Researcher: The target is a PqqD family protein from Neomicrococcus lactis, possibly just one domain of it: MMTTIRYKIMPDCAFEYFKSETPTALVVCATPGSRAMVLSSTGTLIWDALTREFQTESDIVIAISEQAGVSPDVISDDVRETLTSLHESGLIEQG

The starting binder is an antibody Fv, numbered sequentially along each chain: VH: EVQLVESGGGLVQPGGSLRLSCEASEIIISFYDMNWVRQAPGKGLEWVSIITASGSTYYADSVKGRFTISRDNSKNTMYLQMNSLRAEDTAVYYCARLGWDGALDFWGQGTLVTVSS VL: QSVLTQPPSVSAAPGQKVTISCSGSSSNIGSNSVSWYQQLPGTAPKLLIYDSSTRRSGIPDRFSGSKSGTSATLGITGLQTGDEADYYCGTFDSSLDALVFGGGTKLTVL

This is the structural model for those sequences.
Amino acid sequence: MMTTIRYKIMPDCAFEYFKSETPTALVVCATPGSRAMVLSSTGTLIWDALTREFQTESDIVIAISEQAGVSPDVISDDVRETLTSLHESGLIEQG
Amino acid sequence: EVQLVESGGGLVQPGGSLRLSCEASEIIISFYDMNWVRQAPGKGLEWVSIITASGSTYYADSVKGRFTISRDNSKNTMYLQMNSLRAEDTAVYYCARLGWDGALDFWGQGTLVTVSS
Amino acid sequence: QSVLTQPPSVSAAPGQKVTISCSGSSSNIGSNSVSWYQQLPGTAPKLLIYDSSTRRSGIPDRFSGSKSGTSATLGITGLQTGDEADYYCGTFDSSLDALVFGGGTKLTVL
């Protein structure tokens, strides 16, 4: 059980939703010195579950599971991998 | 490991129809944007269609009105219904997953569609 | 034909380096992340680089990607005969509302 890992959106991270085109994408811009990223619909779904306050991995997975209509167990590995990648990209803070 | 397996290709006459399937394992396809990409013999890659995680569908201009992408979440399978087939639709058809970062990170082995009289 | 322009072929000797260019516009490369794909003979494409410069897990560091303005570049150093393949760039194009690819570049290792 991965009960102690927590994430939040970096305090200085700016982002916008690009909703006029397909696939729907979120443009995520980090603070100066970090690269901007463009997320797919799946990436945006995961991003929408994050906040500027720390949440556990488990709570993030549950939020995504409810929004996507799938069991937490079947998406938890994919969500964890994405959160790790977002953290390595400087977009979210691990606590 | 994620695997995508296409099936349903074959030889068909112009004006005919085929239905392609892409069965996924180790991922839930309804969580991802799933794509069809085709490659005519000796040619480059051409994007064909996408079904998004939310269920929205989009098509290349060359196939609009003739092709329909769909999925059956209970079977973890995506489909491409191809109607009014033309010789220029001859290609290997790949299914591919769009990752969270917007790149096609997993591809199937492809299924060949040949449209010939 | 192809929305993104790549040279049709490049070649170099084993151990050397090549670059493969991908030229687009403000509606595609200029506004969106670029991905690179390797297609070995008789196989499906494989993702090498995403987000313009990030290597996929398991891809050797002799593969690199970059983007400037409306152009992207794949770099391959320390060439090996196993690198002979077709290479494609890909990105989203917001004016076409579609994923688009370059025409492909055939790499020959002499």

How does it sit?

Modeller: Every structure and binding outcome here is a computer prediction rather than a measurement. Heavy Phe31 rests among target Thr42, Leu45, Ile46, Ile64, Ala68 and Ile75, a largely hydrophobic patch. Heavy Asp33 hydrogen-bonds to target Ser41. In CDR-H3, heavy Trp100 pairs its backbone with target Ser40 and lies against Met37, Leu39, Thr82, Ser85 and Leu86. Light Asp51 forms a salt bridge with target Arg35.

Researcher: Is it true that heavy Thr52Asn, Ala53Ser and Tyr58Asn would leave binding unaffected?

Modeller: No, predicted binding rises, and this becomes the working design. Heavy Thr52 only grazes target Ser41, whereas Asn52 hydrogen-bonds to it, plausibly because its amide reaches farther. Heavy Ser53 remains peripheral, and heavy Asn58 touches target Thr22 as the tyrosine does. The trial isolates none of the three.

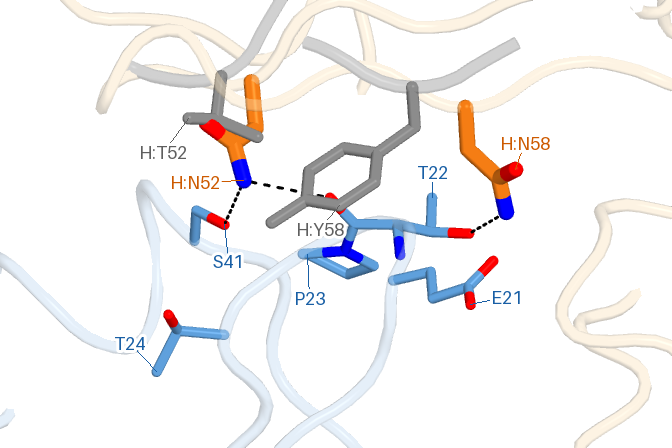
Heavy Tyr58Asn and Thr52Asn near target Thr22 and Ser41, with old side chains gray, new ones orange and target residues blue. Each close-up shows one of several predicted models, with close polar atoms joined by dashes; the text follows the consensus of the predictions, so the two can differ.

Researcher: Verdict on heavy Phe31Tyr, Asn52Thr and Trp100Val?

Modeller: Strongly detrimental in the prediction, with no reliable placement on the target. Valine probably cannot cover the surface that heavy Trp100 spans, and the reversion removes the amide bonded to target Ser41, but neither explanation is certain.

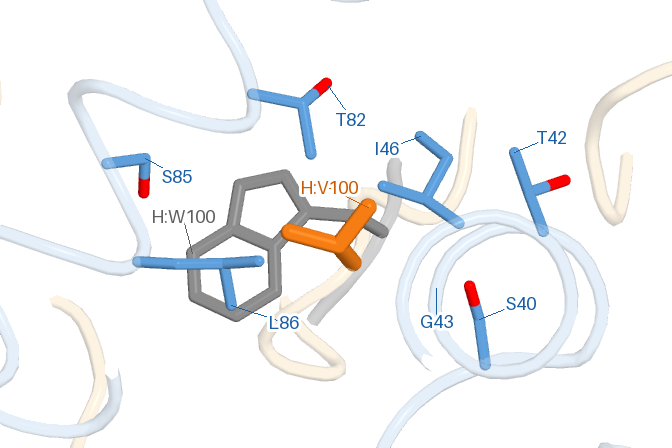
Heavy Trp100Val near target Ser40, Thr82, Ser85 and Leu86.

Researcher: Do heavy Phe31Val, Asp33Asn and Asp101Trp compromise recognition?

Modeller: Yes, predicted recognition is severely compromised, and no dependable complex emerges. The replacements shrink the ring on the hydrophobic patch, neutralize the carboxylate bonded to target Ser41's backbone, and add bulk near target Met37 and Val38. Any could be responsible.

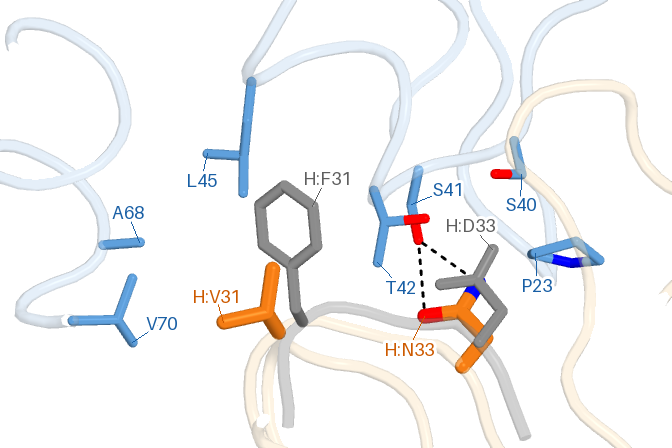
Heavy Phe31Val and Asp33Asn near target Ser41, Thr42 and Leu45.

Researcher: Are heavy Phe31Tyr and Ser53Met, with light Phe92Pro, expected to increase affinity?

Modeller: No; a large decrease is expected, and the binding position becomes uncertain. Methionine might crowd target Ser41 and Thr42, and proline could distort CDR-L3, but there are no trustworthy contacts to check.

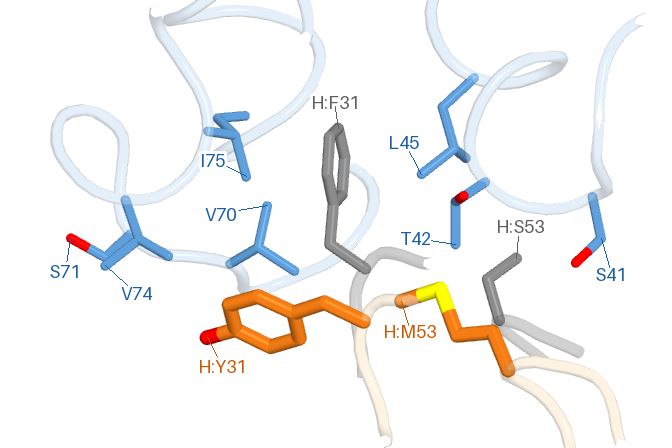
Heavy Phe31Tyr and Ser53Met near target Ser41, Thr42 and Leu45.

Researcher: Estimate whether heavy Phe31Tyr, Gly99Lys and Gly102Phe improve, impair or maintain binding.

Modeller: They likely improve it, and all three enter the working design. Heavy Lys99 keeps the glycine's backbone bond to target Ser40 and adds a salt bridge with Glu81. Heavy Phe102 covers target Pro23, Val38, Leu39 and Ser40, where glycine offers almost nothing. Heavy Asp33 gains bonds to target Ser40 and Thr42, though heavy Tyr32 loses its bond to target Asp78. Heavy Tyr31 retains most of the patch, so tyrosine alone seems not to explain the earlier losses.

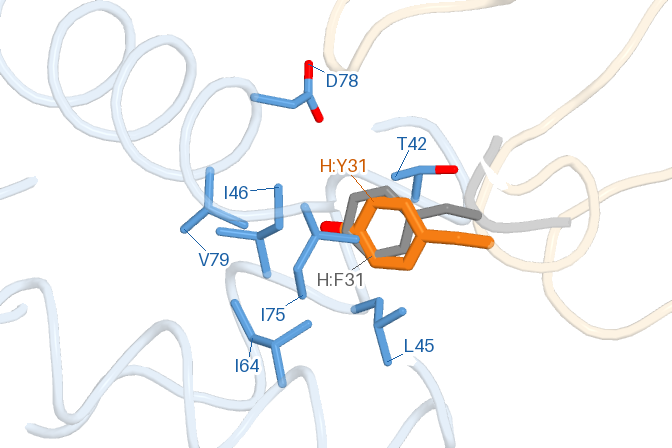
Heavy Phe31Tyr near target Thr42, Leu45, Ile64 and Ile75.

Researcher: If heavy Ile28Leu and light Asn32Trp and Asp51Trp were adopted, would they be worth keeping?

Modeller: No, predicted binding declines. Light Trp51 spreads over target Met37, Leu39, Ser85 and Leu86 but gives up the Arg35 salt bridge, and light Trp32 adds target Leu26. Heavy Leu28 keeps the isoleucine's partners. The antibody shifts, breaking bonds from heavy Tyr31 and Asp33 to target Thr42 and Ser40, respectively. The added bulk may disturb the central fit.

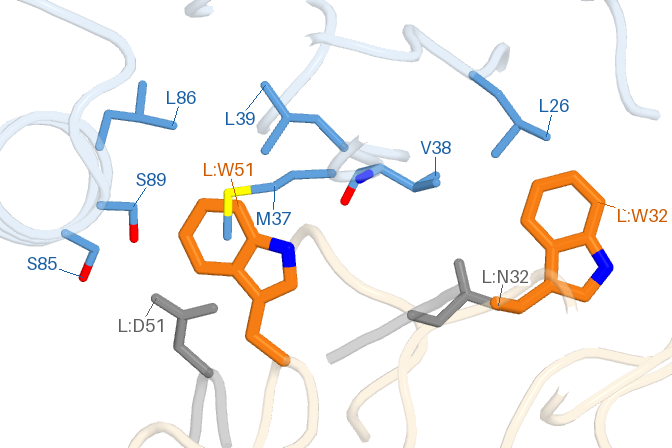
Light Asp51Trp and Asn32Trp near target Leu26, Met37, Val38 and Ser85.

Researcher: Is it true that heavy Tyr32Phe and Ser54Thr would leave binding unaffected?

Modeller: Yes, predicted binding is essentially unaffected, and the working design stands. Either ring at heavy 32 leans on target Asp78, suggesting the hydroxyl is dispensable here. Heavy Thr54, like the serine, only brushes target Ser41.

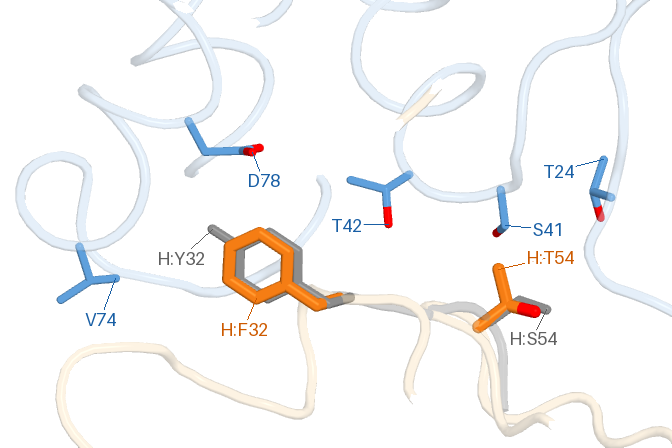
Heavy Tyr32Phe and Ser54Thr near target Ser41 and Asp78.

Researcher: Verdict on heavy Asp33Gly, Ser53Val and Arg97Lys?

Modeller: Highly detrimental, as modelled. Heavy Asp33 bonds to target Ser40, Ser41 and Thr42, while glycine keeps only a backbone bond to Thr42. Heavy Val53 trades the serine's bond to target Ser41 for contact with Leu45. A new salt bridge from heavy Lys97 to target Asp78 apparently cannot make up for the lost network.

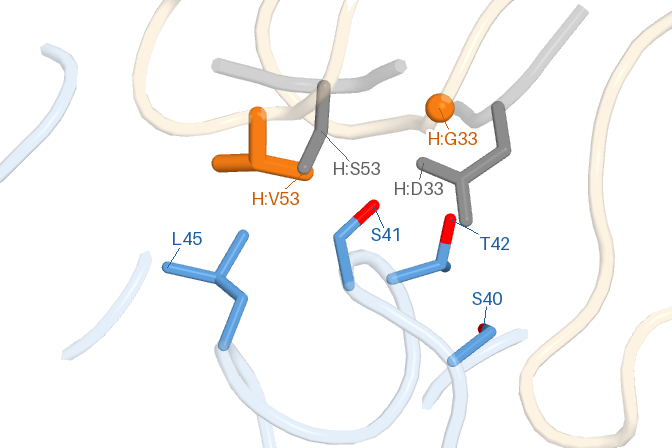
Heavy Asp33Gly and Ser53Val near target Ser40, Ser41, Thr42 and Leu45.

Researcher: Do heavy Ser30Arg and Ser53Lys, with light Asp51Glu, compromise recognition?

Modeller: Yes, predicted recognition drops sharply, leaving no credible docked structure. Lysine may be too long to replace the hydroxyl bonded to target Ser41. Glutamate keeps light 51's charge but could misalign its links to target Arg35 and Ser89. The cause remains unresolved.

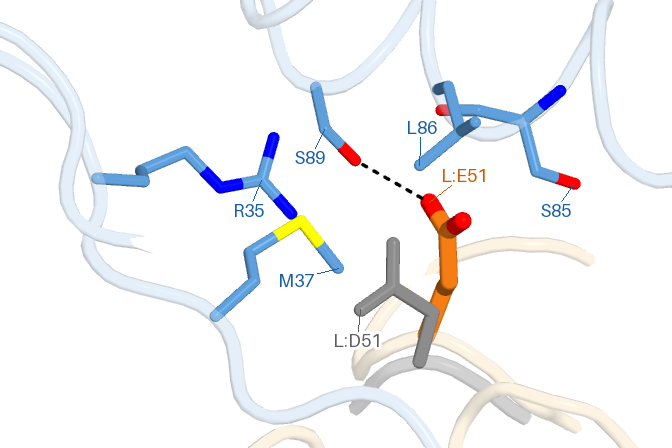
Light Asp51Glu near target Arg35, Ser85 and Ser89.

Researcher: Are heavy Tyr31Phe and Thr57Val, with light Phe92Trp, expected to increase affinity?

Modeller: No; little change is expected, so they are not adopted. Heavy Phe31 occupies much the same patch as tyrosine and keeps the backbone bond to target Thr42, suggesting either ring serves. Heavy Val57 and light Trp92 lose small contacts with target Glu21 and Pro23, respectively, at no evident net cost.

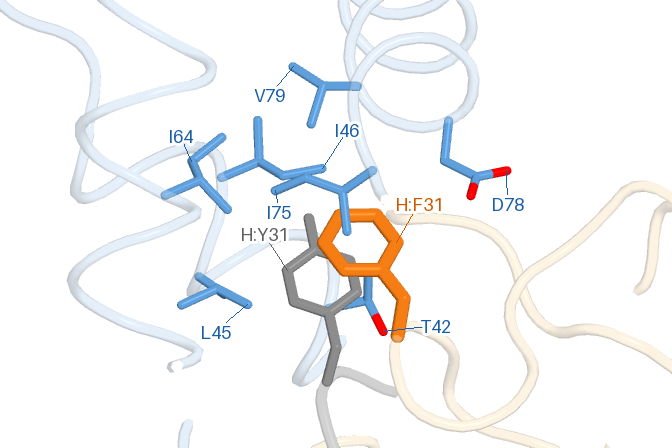
Heavy Tyr31Phe near target Thr42, Leu45, Ile46 and Ile75.

Researcher: Estimate the effect of heavy Tyr31Thr and Ser53Thr with light Ser31Val.

Modeller: They likely impair binding. Heavy Thr31 touches only target Val70, abandoning the ring's other partners, and heavy Asp33 loses bonds to target Thr42. Heavy Thr53 still bonds to target Ser41, and light Val31 stays marginal. The vacated hydrophobic patch is the most plausible cause.

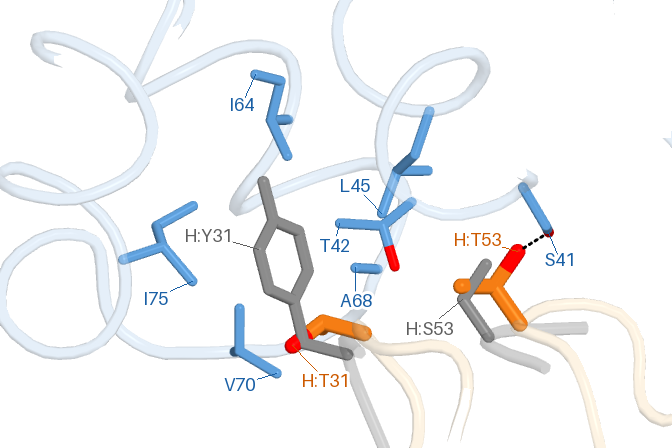
Heavy Tyr31Thr and Ser53Thr near target Ser41, Thr42, Leu45 and Val70.

Researcher: Would heavy Tyr31Gly, Asp33Gln and Ser54Tyr be worth keeping?

Modeller: No, predicted binding falls steeply, and the model cannot settle on a complex. Glycine removes the ring from the patch, while glutamine substitutes a longer, neutral group for the carboxylate at target Ser40 to Thr42. Both are plausible causes, though the added tyrosine cannot be excluded.

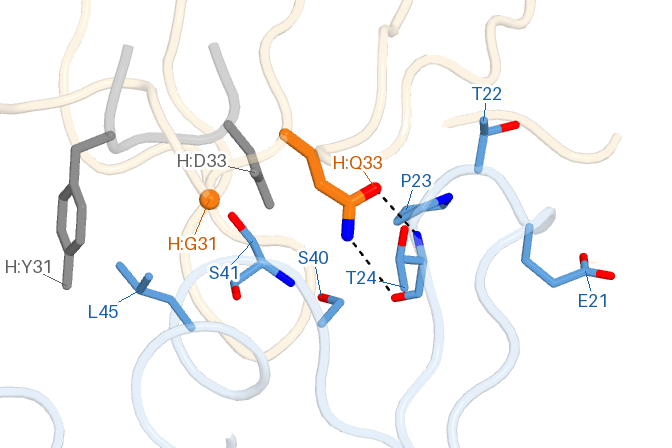
Heavy Asp33Gln and Tyr31Gly near target Ser40, Ser41 and Leu45.

Researcher: Is it true that heavy Asp33Glu and Ile50Ala, with light Asp97Thr, would leave binding unaffected?

Modeller: No, predicted binding drops. Heavy Glu33 touches target Pro23 and bonds to Ser41, but misses Ser40 and Thr42. Heavy Asn52 and Ser53 also lose hold of target Ser41. Heavy Ala50 stays marginal, and light Thr97 removes a like charge near target Glu21 without rescuing the design. Aspartate's length seems to matter, beyond its charge.

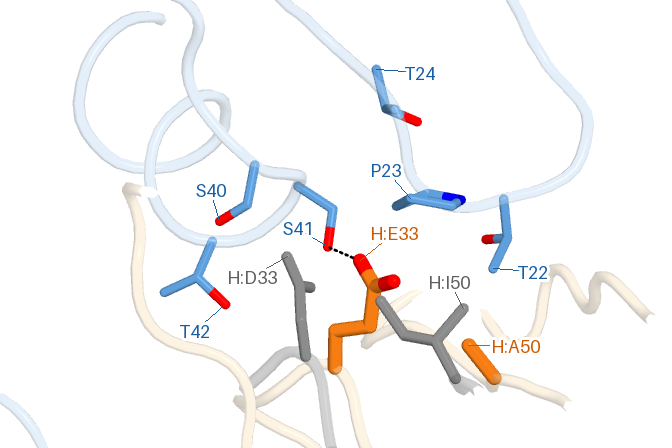
Heavy Asp33Glu and Ile50Ala near target Pro23, Ser40, Ser41 and Thr42.

Researcher: Verdict on heavy Trp100His with light Asp51Gln and Phe92Leu?

Modeller: Beneficial in the prediction, making this the working design. Heavy His100 covers less than tryptophan, but preserves the backbone pairing with target Ser40, touches Thr82 and adds a hydrogen bond to Ser85. Light Gln51 exchanges the target Arg35 salt bridge for bonds to Ser85, keeping Ser89. Light Leu92 loses target Pro23 and only skims Val38. Polar partners may suit this hydroxyl-rich helix face, though the credit cannot be divided.

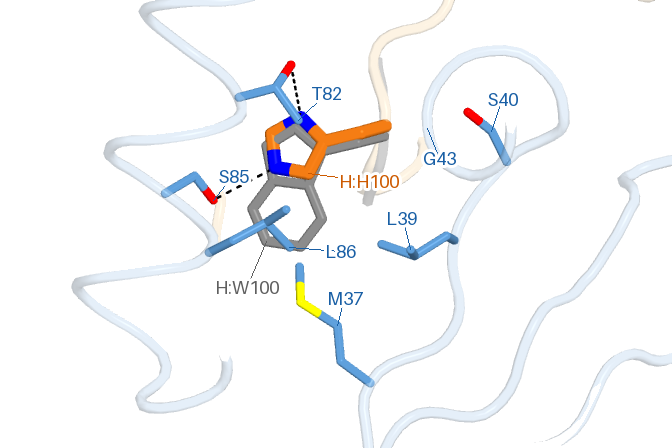
Heavy Trp100His near target Ser40, Thr82 and Ser85.

Researcher: Do heavy Ser53Val and light Gln51Phe and Leu92Ile compromise recognition?

Modeller: Yes, predicted recognition suffers. Light Phe51 lies against target Met37, Ser85 and Ser89 but cannot reproduce glutamine's hydrogen bonds, a likely cost. Heavy Val53 loses the serine hydroxyl, bonding to target Ser41 through its backbone instead. Light Ile92 makes no consistent contact, and heavy Lys99 loses a salt bridge with target Asp78.

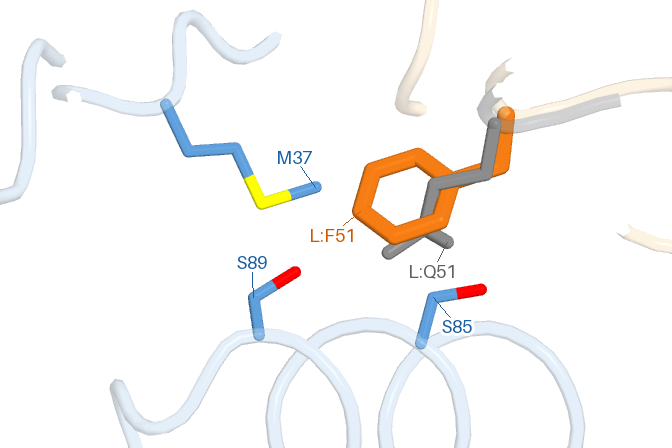
Light Gln51Phe near target Met37, Ser85 and Ser89.

Researcher: Are light Tyr50His and Thr54Lys expected to increase affinity?

Modeller: Yes, an increase is expected, and both are kept. Light Thr54 hardly reaches target Glu88, whereas the longer, positive lysine forms a salt bridge with it. Light His50, in the framework, just approaches target Glu81, and heavy Tyr31 gains a bond to target Asp78. The salt bridge is the clearest explanation, although it is not tested alone.

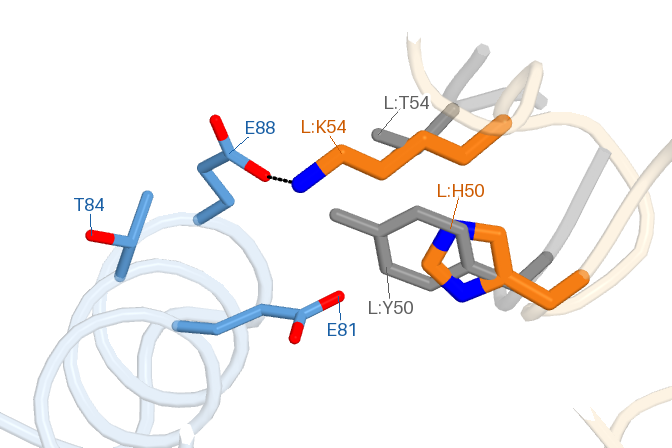
Light Thr54Lys and Tyr50His near target Glu81 and Glu88.

Researcher: Which design is best overall?

Modeller: That latest working design, predicted to bind far better than the start, with a confidently modelled interface: VH: EVQLVESGGGLVQPGGSLRLSCEASEIIISYYDMNWVRQAPGKGLEWVSIINSSGSTNYADSVKGRFTISRDNSKNTMYLQMNSLRAEDTAVYYCARLKHDFALDFWGQGTLVTVSS VL: QSVLTQPPSVSAAPGQKVTISCSGSSSNIGSNSVSWYQQLPGTAPKLLIHQSSKRRSGIPDRFSGSKSGTSATLGITGLQTGDEADYYCGTLDSSLDALVFGGGTKLTVL

It carries heavy Phe31Tyr, Thr52Asn, Ala53Ser, Tyr58Asn, Gly99Lys, Trp100His and Gly102Phe, plus light Tyr50His, Asp51Gln, Thr54Lys and Phe92Leu.

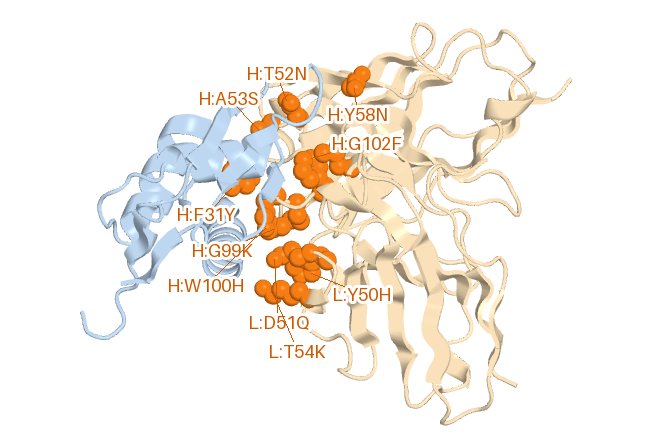
The whole final complex, with the target pale blue, the binder pale orange and side chains that differ from the start as orange spheres.

Researcher: What does this target want from a binder?

Modeller: The predictions favor an aromatic ring, phenylalanine or tyrosine, at heavy 31 against target Thr42, Leu45 and Ile75. They favor a close polar fit around target Ser40 to Thr42, from aspartate at heavy 33, asparagine at heavy 52, serine at heavy 53 and the backbone of heavy 99 and 100. Phenylalanine at heavy 102 covers target Val38 and Leu39.

Along the neighboring helix, they favor lysines at heavy 99 and light 54 facing target Asp78, Glu81 and Glu88, with histidine at heavy 100 and glutamine at light 51 bonding to target Ser85.

The replacements come in groups, so individual preferences are inferences. Still, the predictions argue against shrinking heavy 31, replacing heavy Asp33 even with glutamate, enlarging heavy Ser53, or putting a bulky aromatic at light 51.